# Side-chain replacements in a minibinder against SsrA-binding protein

The target is SsrA-binding protein from Hydrogenovibrio crunogenus.

Target sequence: MAKKKKQNNPNSIAQNKKARFDYFIEETFEAGLALEGWEVKSLRQGKVQINESYILLKNNEAWLFGALITPLITASTHSNHDPLRLRKLLMHRREIDRLMGLVDQKGFTVVPLGLHWSKGKVKISIGLAKGKKLHDKRATQKERDWNRDKQRIMKYHA

Starting binder sequence: ELKSYNIRLMLLKKNEERGRRVVRQVSRFLGASEELVDVNEKLYKKLLKEARKKGLRHFTLRFIVN

The predicted pose of the binder on its target:
Amino acid sequence: MAKKKKQNNPNSIAQNKKARFDYFIEETFEAGLALEGWEVKSLRQGKVQINESYILLKNNEAWLFGALITPLITASTHSNHDPLRLRKLLMHRREIDRLMGLVDQKGFTVVPLGLHWSKGKVKISIGLAKGKKLHDKRATQKERDWNRDKQRIMKYHA
Amino acid sequence: ELKSYNIRLMLLKKNEERGRRVVRQVSRFLGASEELVDVNEKLYKKLLKEARKKGLRHFTLRFIVN
Repeated sequence: MAKKKKQNNPNSIAQNKKARFDYFIEETFEAGLALEGWEVKSLRQGKVQINESYILLKNNEAWLFGALITPLITASTHSNHDPLRLRKLLMHRREIDRLMGLVDQKGFTVVPLGLHWSKGKVKISIGLAKGKKLHDKRATQKERDWNRDKQRIMKYHA
Repeated sequence: ELKSYNIRLMLLKKNEERGRRVVRQVSRFLGASEELVDVNEKLYKKLLKEARKKGLRHFTLRFIVN
């Protein structure tokens, strides 16, 4: 008797496989994305990279940063086509509130996991994640007088 | 109370410009002045050069905001 083969999701657009290797994913969520027509066309051709994209939460909203959607050559020349523009996630307010509370805890973050089609609409899978043990170096920015209530610390992994 | 935002960047040869734009976008999203945005971009370039010299494949930037 032949063993059944697993099939890849035929509606998959992009996967952020490295995120699953770099993070422990404690919970996954699905959301819509507020996209422009040119972006939807690009996604049908797979012209997207999400491997260095991020989810940031502020003001009870969730935003996708750093997702690169490359315009098709046939895209309209009458529109600005910013490949790296911010895209708003379409999620229930209750879920955004919950994620914001969890992210405020030390060590939690929200990471993009993948894009897929669902009934002709683009959906994003996101994960509530904790970083695996990685080497980090911090770089501290000196605070300037004109922004003295804010600090920015940069650090990097080995 | 401090809030932190973690951005992980891959150290591929072609990622410098993309990473710089992300740093600019995140800095503006967090309310940084344009002068601080410029400082963050310069710091990113410096950190990227250091990380590449050490052979790192990625690093995480942490933005901490009051």

All structures and effects on binding described here are computed, not measured.

1. The variant M10N+F29I is compared with the starting design, which serves as the reference until a variant outranks it. Binder Met10, on strand 1, rests against target Glu52, while binder Phe29, on helix 1, contacts target Leu56, Lys58, Trp63 and Phe65. If both replacements are made, the binder is predicted to bind worse. No reliable pose emerges. Loss of aromatic packing is a plausible cause, but the two effects cannot be separated.

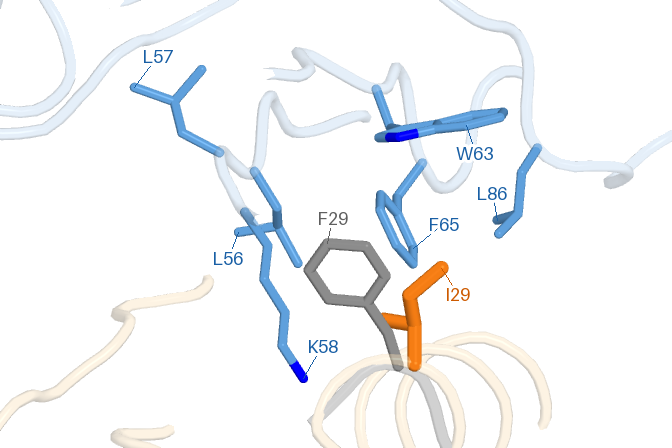
F29I overlaid on the earlier pose near target Leu56, Trp63 and Phe65, with the old side chain gray, the new one orange and target residues blue. Each close-up shows one of several predicted models, with close polar atoms joined by dashes; the discussion ignores those that don't recur across predictions.

2. L61Q replaces a leucine on binder strand 2 that only grazes target Ile153. Swap in glutamine and the design ends up a far weaker binder in the prediction, with no dependable pose. So marginal a contact hardly explains the loss; the leucine may instead support the binder's own fold.

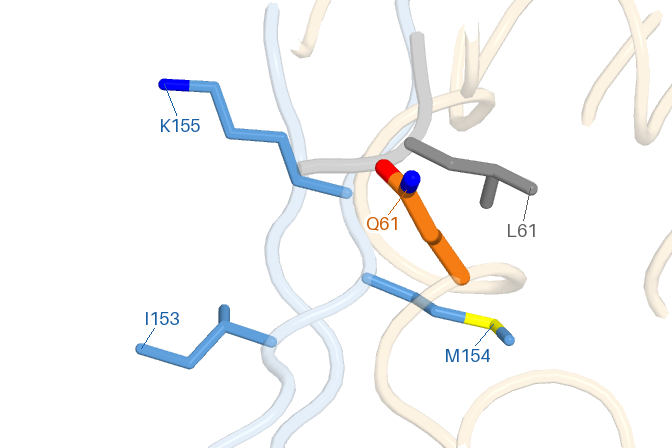
L61Q overlaid on the earlier pose, beside target Ile153, Met154 and Lys155.

3. S33Y alters a binder loop serine that has no lasting contact with the target. If the binder is given this tyrosine, it is expected to bind far worse. The complex cannot be modelled with confidence, and the contacts offer no explanation. Possibly the loop cannot accommodate a bulky ring.

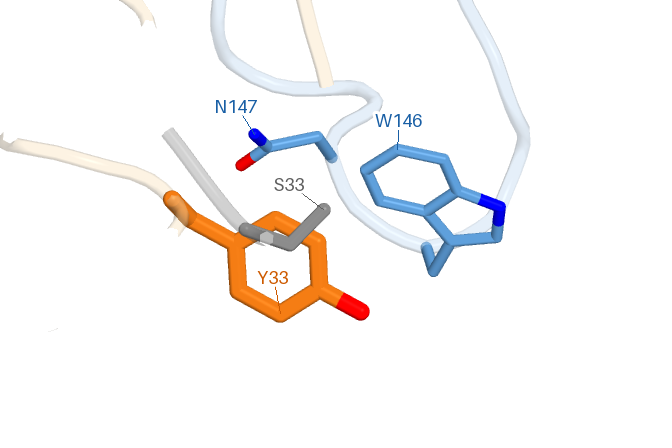
S33Y overlaid on the earlier pose, near target Trp146 and Asn147.

4. V39E puts a negative charge on binder helix 2, where the valine makes no persistent target contact. With this replacement, the binder is predicted to bind better. Glu39 has no steady partner either, but binder Leu43 and Leu47 now lie against target Arg152, and binder Ile64 forms a backbone hydrogen bond with target Met154. The benefit therefore seems indirect. This variant becomes the reference.

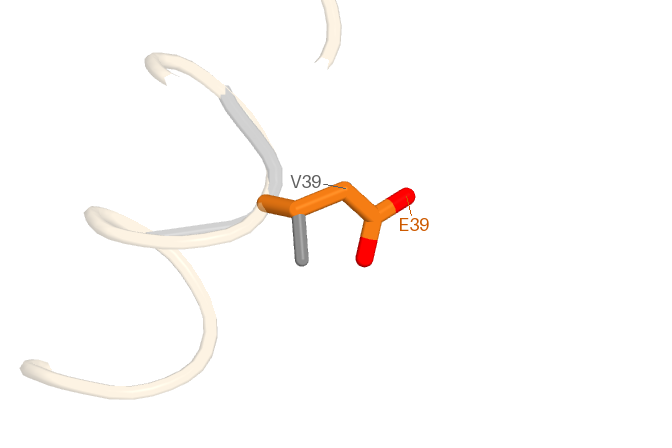
V39E with the old binder overlaid on the new pose and no target residue near enough to draw.

5. F29V shrinks the helix 1 side chain that sits among target Leu56, Lys58, Trp63 and Phe65. Swap in valine and the modelled binding is weaker. Val29 still reaches target Leu56 and Phe65, but loses Trp63 and Lys58, including the backbone hydrogen bond to the latter. Binder Val26 also parts from target Leu56. A short, branched side chain probably cannot cover this broad patch as a ring does, which fits the result with isoleucine in variant 1.

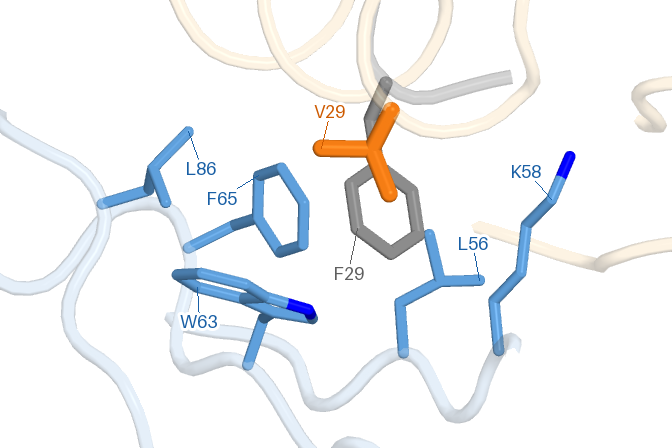
F29V among target Leu56, Lys58, Trp63, Phe65 and Leu86.

6. L30K+L56P removes two binder leucines: Leu30 on helix 1 touches target Tyr156, and Leu56 in a loop touches target Glu143 and Trp146. Given this pair, the binder is expected to bind far worse. No trustworthy pose is obtained. Lysine puts a charge in place of a nonpolar contact and proline restricts the backbone, so either could be responsible.

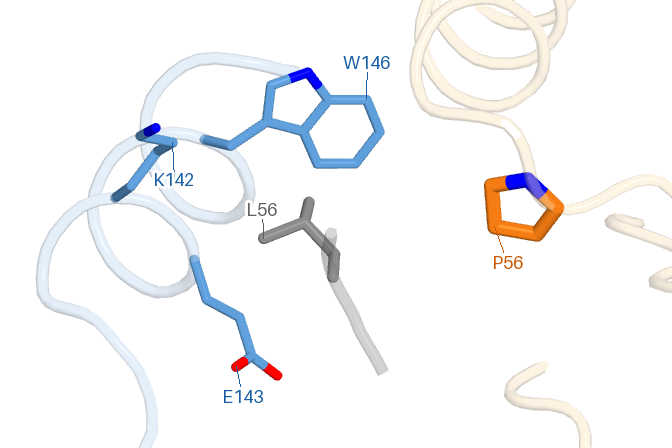
L56P overlaid on the earlier pose, near target Lys142, Glu143 and Trp146.

7. L56R changes only the binder loop leucine that lies against target Glu143 and Trp146. If this replacement is made, predicted binding is worse. Arg56 finds no stable partner and the pose shifts. Binder helix 1 gains some contacts, but binder Arg8 loses its backbone hydrogen bond to target Tyr54. The leucine's nonpolar contact apparently helps to hold the reference in place.

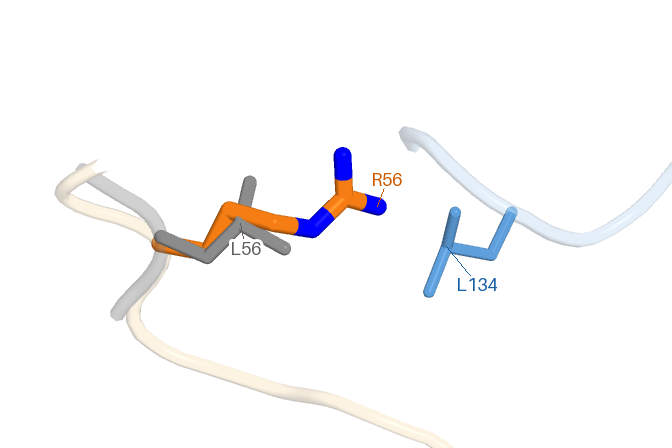
L56R near target Leu134, with the old binder overlaid on the new pose.

8. R18L+R21S replaces two arginines on binder helix 1, both touching target Leu84. Arg18 also hydrogen-bonds to the target backbone at Gln49, Asn51 and Gly66, and Arg21 forms a salt bridge with target Asp82. Swap in the pair and the design is predicted to be a weaker binder. In a shifted pose, Leu18 still meets target Leu84 and Ser21 just brushes it. The hydrogen bonds and salt bridge are gone, which likely accounts for the decline, although each position's share is unknown.

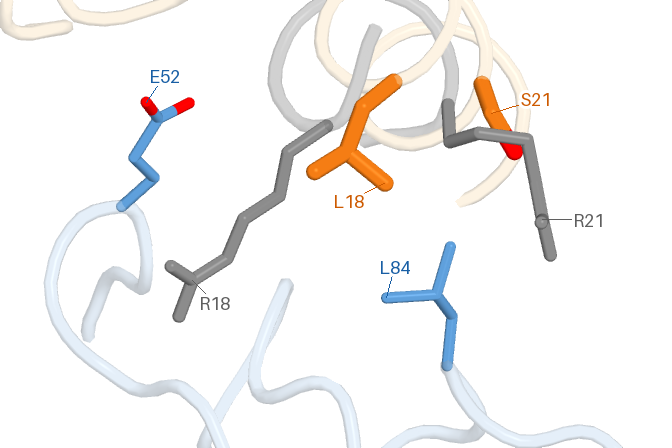
R18L+R21S near target Glu52 and Leu84, with the old binder overlaid on the new pose.

9. M10A trims the strand 1 methionine, which in the reference touches target Lys18 and Glu52. If the binder is given alanine here, it is expected to bind worse. Ala10 makes only a backbone hydrogen bond to target Tyr54, and the pose moves so that binder Arg18 and Arg21 leave target Leu84. The reach of methionine may help to seat the binder.

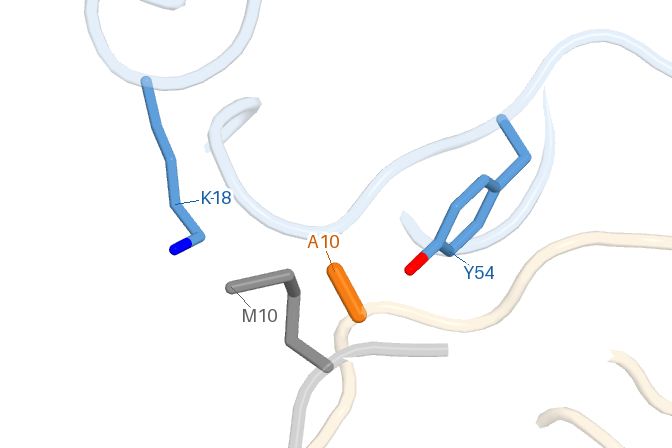
M10A near target Lys18 and Tyr54, with the old binder overlaid on the new pose.

10. R18H+F63I changes the hydrogen-bonding arginine of binder helix 1 and a strand 2 phenylalanine that rests on target Met154. If both are replaced, the binder is predicted to bind worse. His18 bonds to the target backbone at Glu52 and Gly66 but misses Gln49, Asn51 and Leu84. Ile63 has no steady contact, and binder Ile64 loses its backbone bond to target Met154. Reduced reach at either site could explain the result.

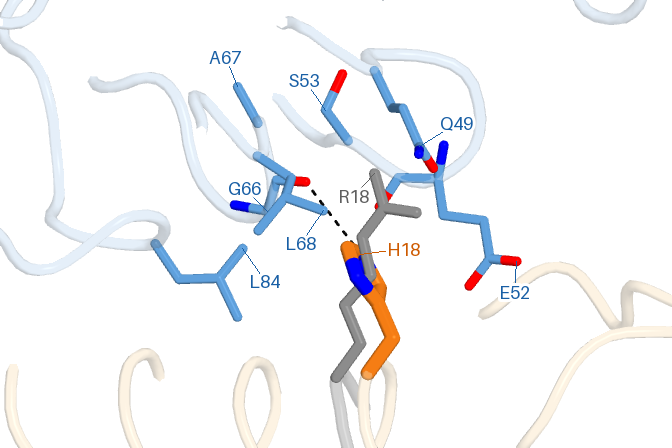
R18H among target Gln49, Glu52, Gly66 and Leu84.

11. R8I+L47I affects binder strand 1 and helix 2. Arg8 has a salt bridge with target Asp22 and a backbone hydrogen bond to target Tyr54, while Leu47 contacts target Trp146 and Arg152. Swap in both isoleucines and the computed binding is weaker. The pose shifts, leaving Ile8 against target Tyr54 and Ile47 against target Ile153. These nonpolar contacts seem not to repay the interactions given up.

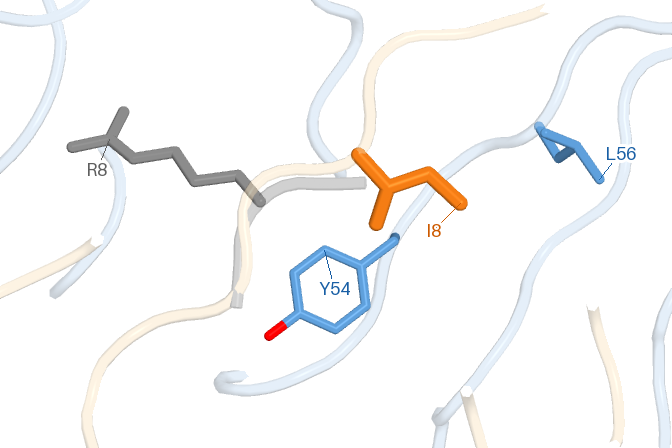
R8I near target Tyr54 and Leu56, with the old binder overlaid on the new pose.

12. K54Y replaces a lysine on binder helix 2 that leans on target Trp146. Given tyrosine here, the binder is expected to bind worse. The new ring touches target Asp145, Trp146 and Lys150, and binder Arg8 gains a salt bridge with target Glu143. The contacts do not explain the outcome, a reminder that touching more of the target need not improve a design.

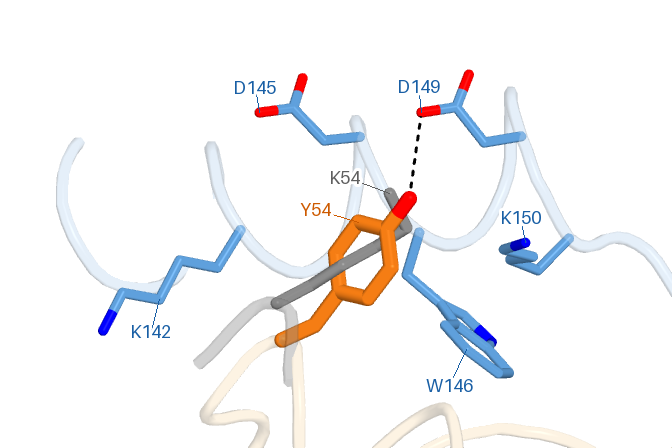
K54Y beside target Asp145, Trp146 and Lys150.

13. T60L replaces a threonine on binder strand 2 that lightly touches target Asn147 and Lys150. If this replacement is made, the binder is predicted to bind better. Leu60 merely skims target Thr140 and Gln141, but the pose shifts. Binder Met10 takes over from Arg8 in making a backbone hydrogen bond to target Tyr54, and binder Arg18 gains a salt bridge with target Glu52. The gain may come from this reseating. The variant, carrying V39E+T60L, becomes the reference.

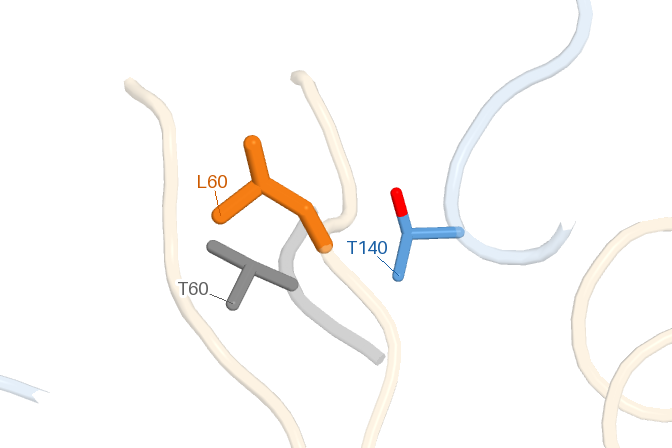
T60L near target Thr140, with the old binder overlaid on the new pose.

14. R18M+K46Y changes binder Arg18, now engaging target Gln49, Glu52, Gly66 and Leu84, and binder Lys46 on helix 2, which has no regular target contact. Swap in this pair and the design ends up a far weaker binder by prediction. Its pose is uncertain. Methionine cannot supply arginine's charge or side-chain hydrogen bonds, a likely cause in view of variants 8 and 10, though Tyr46 may contribute.

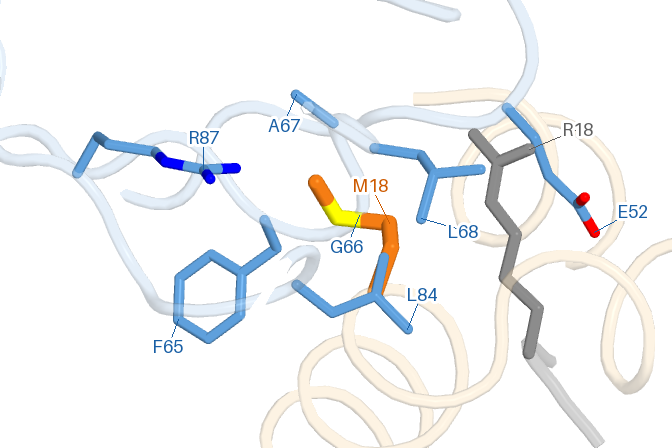
R18M overlaid on the earlier pose, near target Glu52, Gly66 and Leu84.

15. M10F places a ring on binder strand 1, where Met10 now touches target Lys18 and makes the backbone bond to target Tyr54. If the binder is given phenylalanine, it is expected to bind worse. Phe10 keeps that bond but lies against target Asp22 and Glu52 in a shifted pose. A rigid ring may suit these charged surroundings less well than a flexible chain.

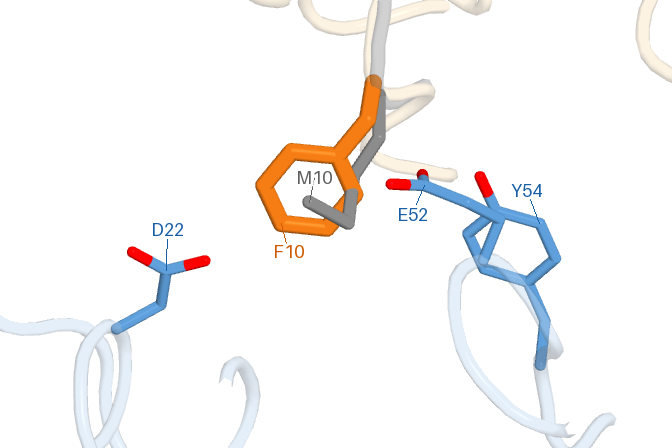
M10F near target Asp22, Glu52 and Tyr54, with the old binder overlaid on the new pose.

16. M10L+L36Q replaces the same methionine, along with a leucine on binder helix 2 that contacts target Ile153 and His157. With both replacements made, predicted binding is worse. Leu10 retains the bond to target Tyr54 and meets target Tyr23, while Gln36 holds no lasting contact. The pose shifts, and binder Arg18 loses its salt bridge. Branching at position 10 or lost packing at position 36 could be the cause.

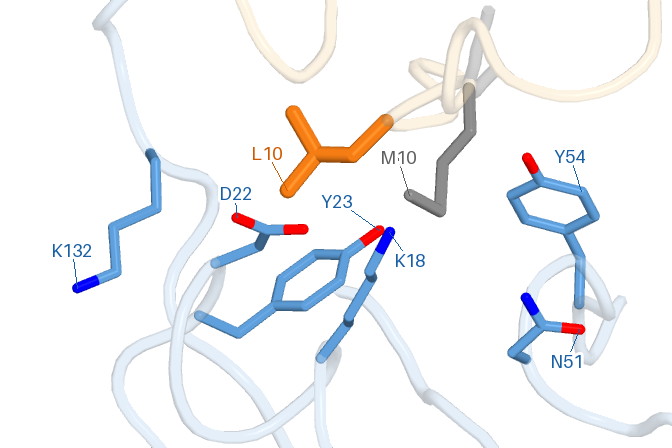
M10L among target Lys18, Asp22, Tyr23 and Tyr54.

17. V26I+L43R changes both binder helices. Val26 sits against target Leu56 and Phe65, whereas Leu43 scarcely reaches target Gln141 and Asp149. Swap in the pair and the design is predicted to be a stronger binder. Ile26 keeps both partners, Arg43 has no steady one, and a shift in pose brings binder Val22 against target Gly66. Isoleucine may fill the hydrophobic patch more fully, and arginine may suit an exposed site, but neither is tested alone. Both pass into the reference.

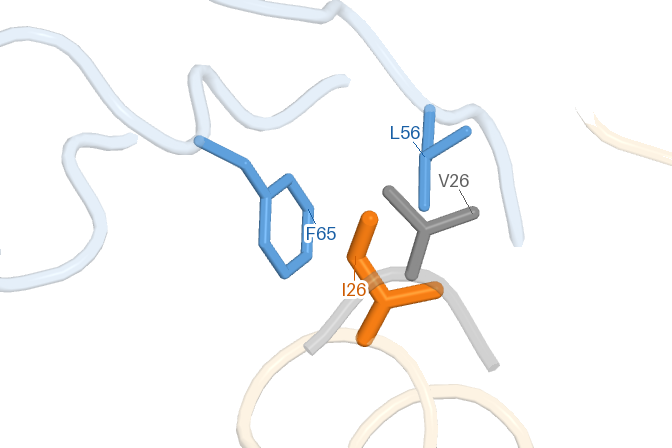
V26I against target Leu56 and Phe65.

18. M10R+L56K replaces binder Met10, now against target Glu52 and Tyr54, and binder Leu56, which no longer has a steady target contact. Given these replacements, the binder is expected to bind about as well as the reference, which is retained. Arg10 keeps the backbone bond to target Tyr54 and forms a salt bridge with target Asp22, but lies close to the positive charge of target Lys18. Attraction and repulsion may offset each other. Lys56 stays free of the target and, unlike the arginine in variant 7, has no leucine contact to forfeit.

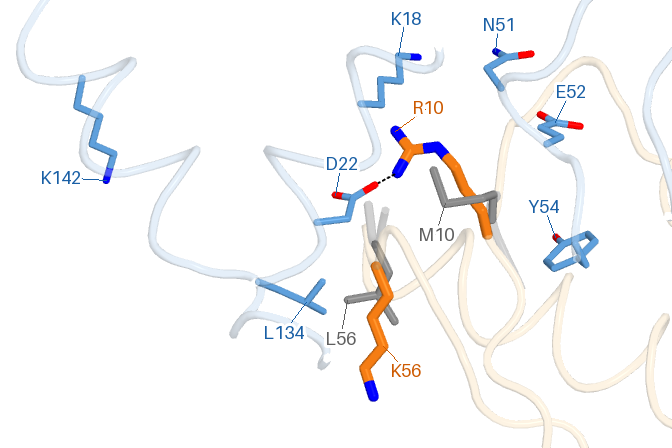
M10R+L56K with target Lys18, Asp22, Glu52, Tyr54, Leu134 and Lys142.

The best design of the series is variant 17, which carries V26I+V39E+L43R+T60L. It is predicted to bind far better than the starting design, and its interface is modelled with confidence.

Final binder sequence: ELKSYNIRLMLLKKNEERGRRVVRQISRFLGASEELVDENEKRYKKLLKEARKKGLRHFLLRFIVN

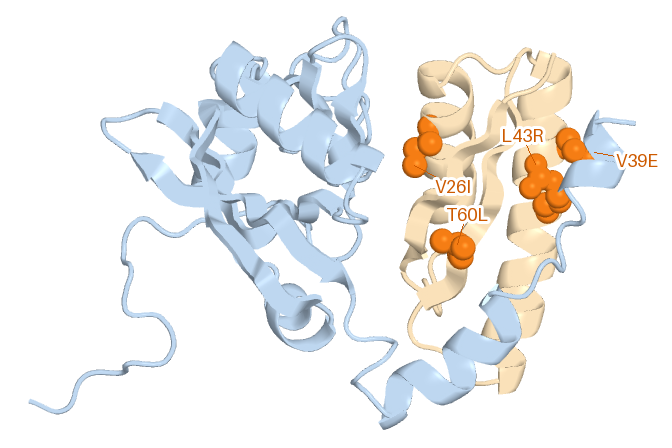
The final complex, with the target pale blue, the binder pale orange and side chains that differ from the start shown as orange spheres.

The predictions favor a binder whose helix 1 covers the target's hydrophobic patch at Leu56, Trp63 and Phe65, using an aromatic ring at position 29 and an aliphatic side chain such as isoleucine at 26, with Val22 and Gln25 packing alongside. They also favor arginine at binder position 18, for hydrogen bonds to target Gln49 and Gly66, and at 21, for a salt bridge to target Asp82, although this evidence comes from paired replacements. On binder strand 1, position 10 makes a backbone bond to target Tyr54 and appears to need a long, flexible, unbranched side chain.

Away from this center, the predictions favor binder Glu39 and Leu60, probably for indirect reasons, and binder Lys54, which pairs with target Asp145 in the final model. They disfavor shrinking binder Phe29, removing the arginines at 8, 18 and 21, and placing short, branched or aromatic residues at 10. They also warn against glutamine at binder position 61 and tyrosine at 33, even though the original residues there have little or no contact with the target.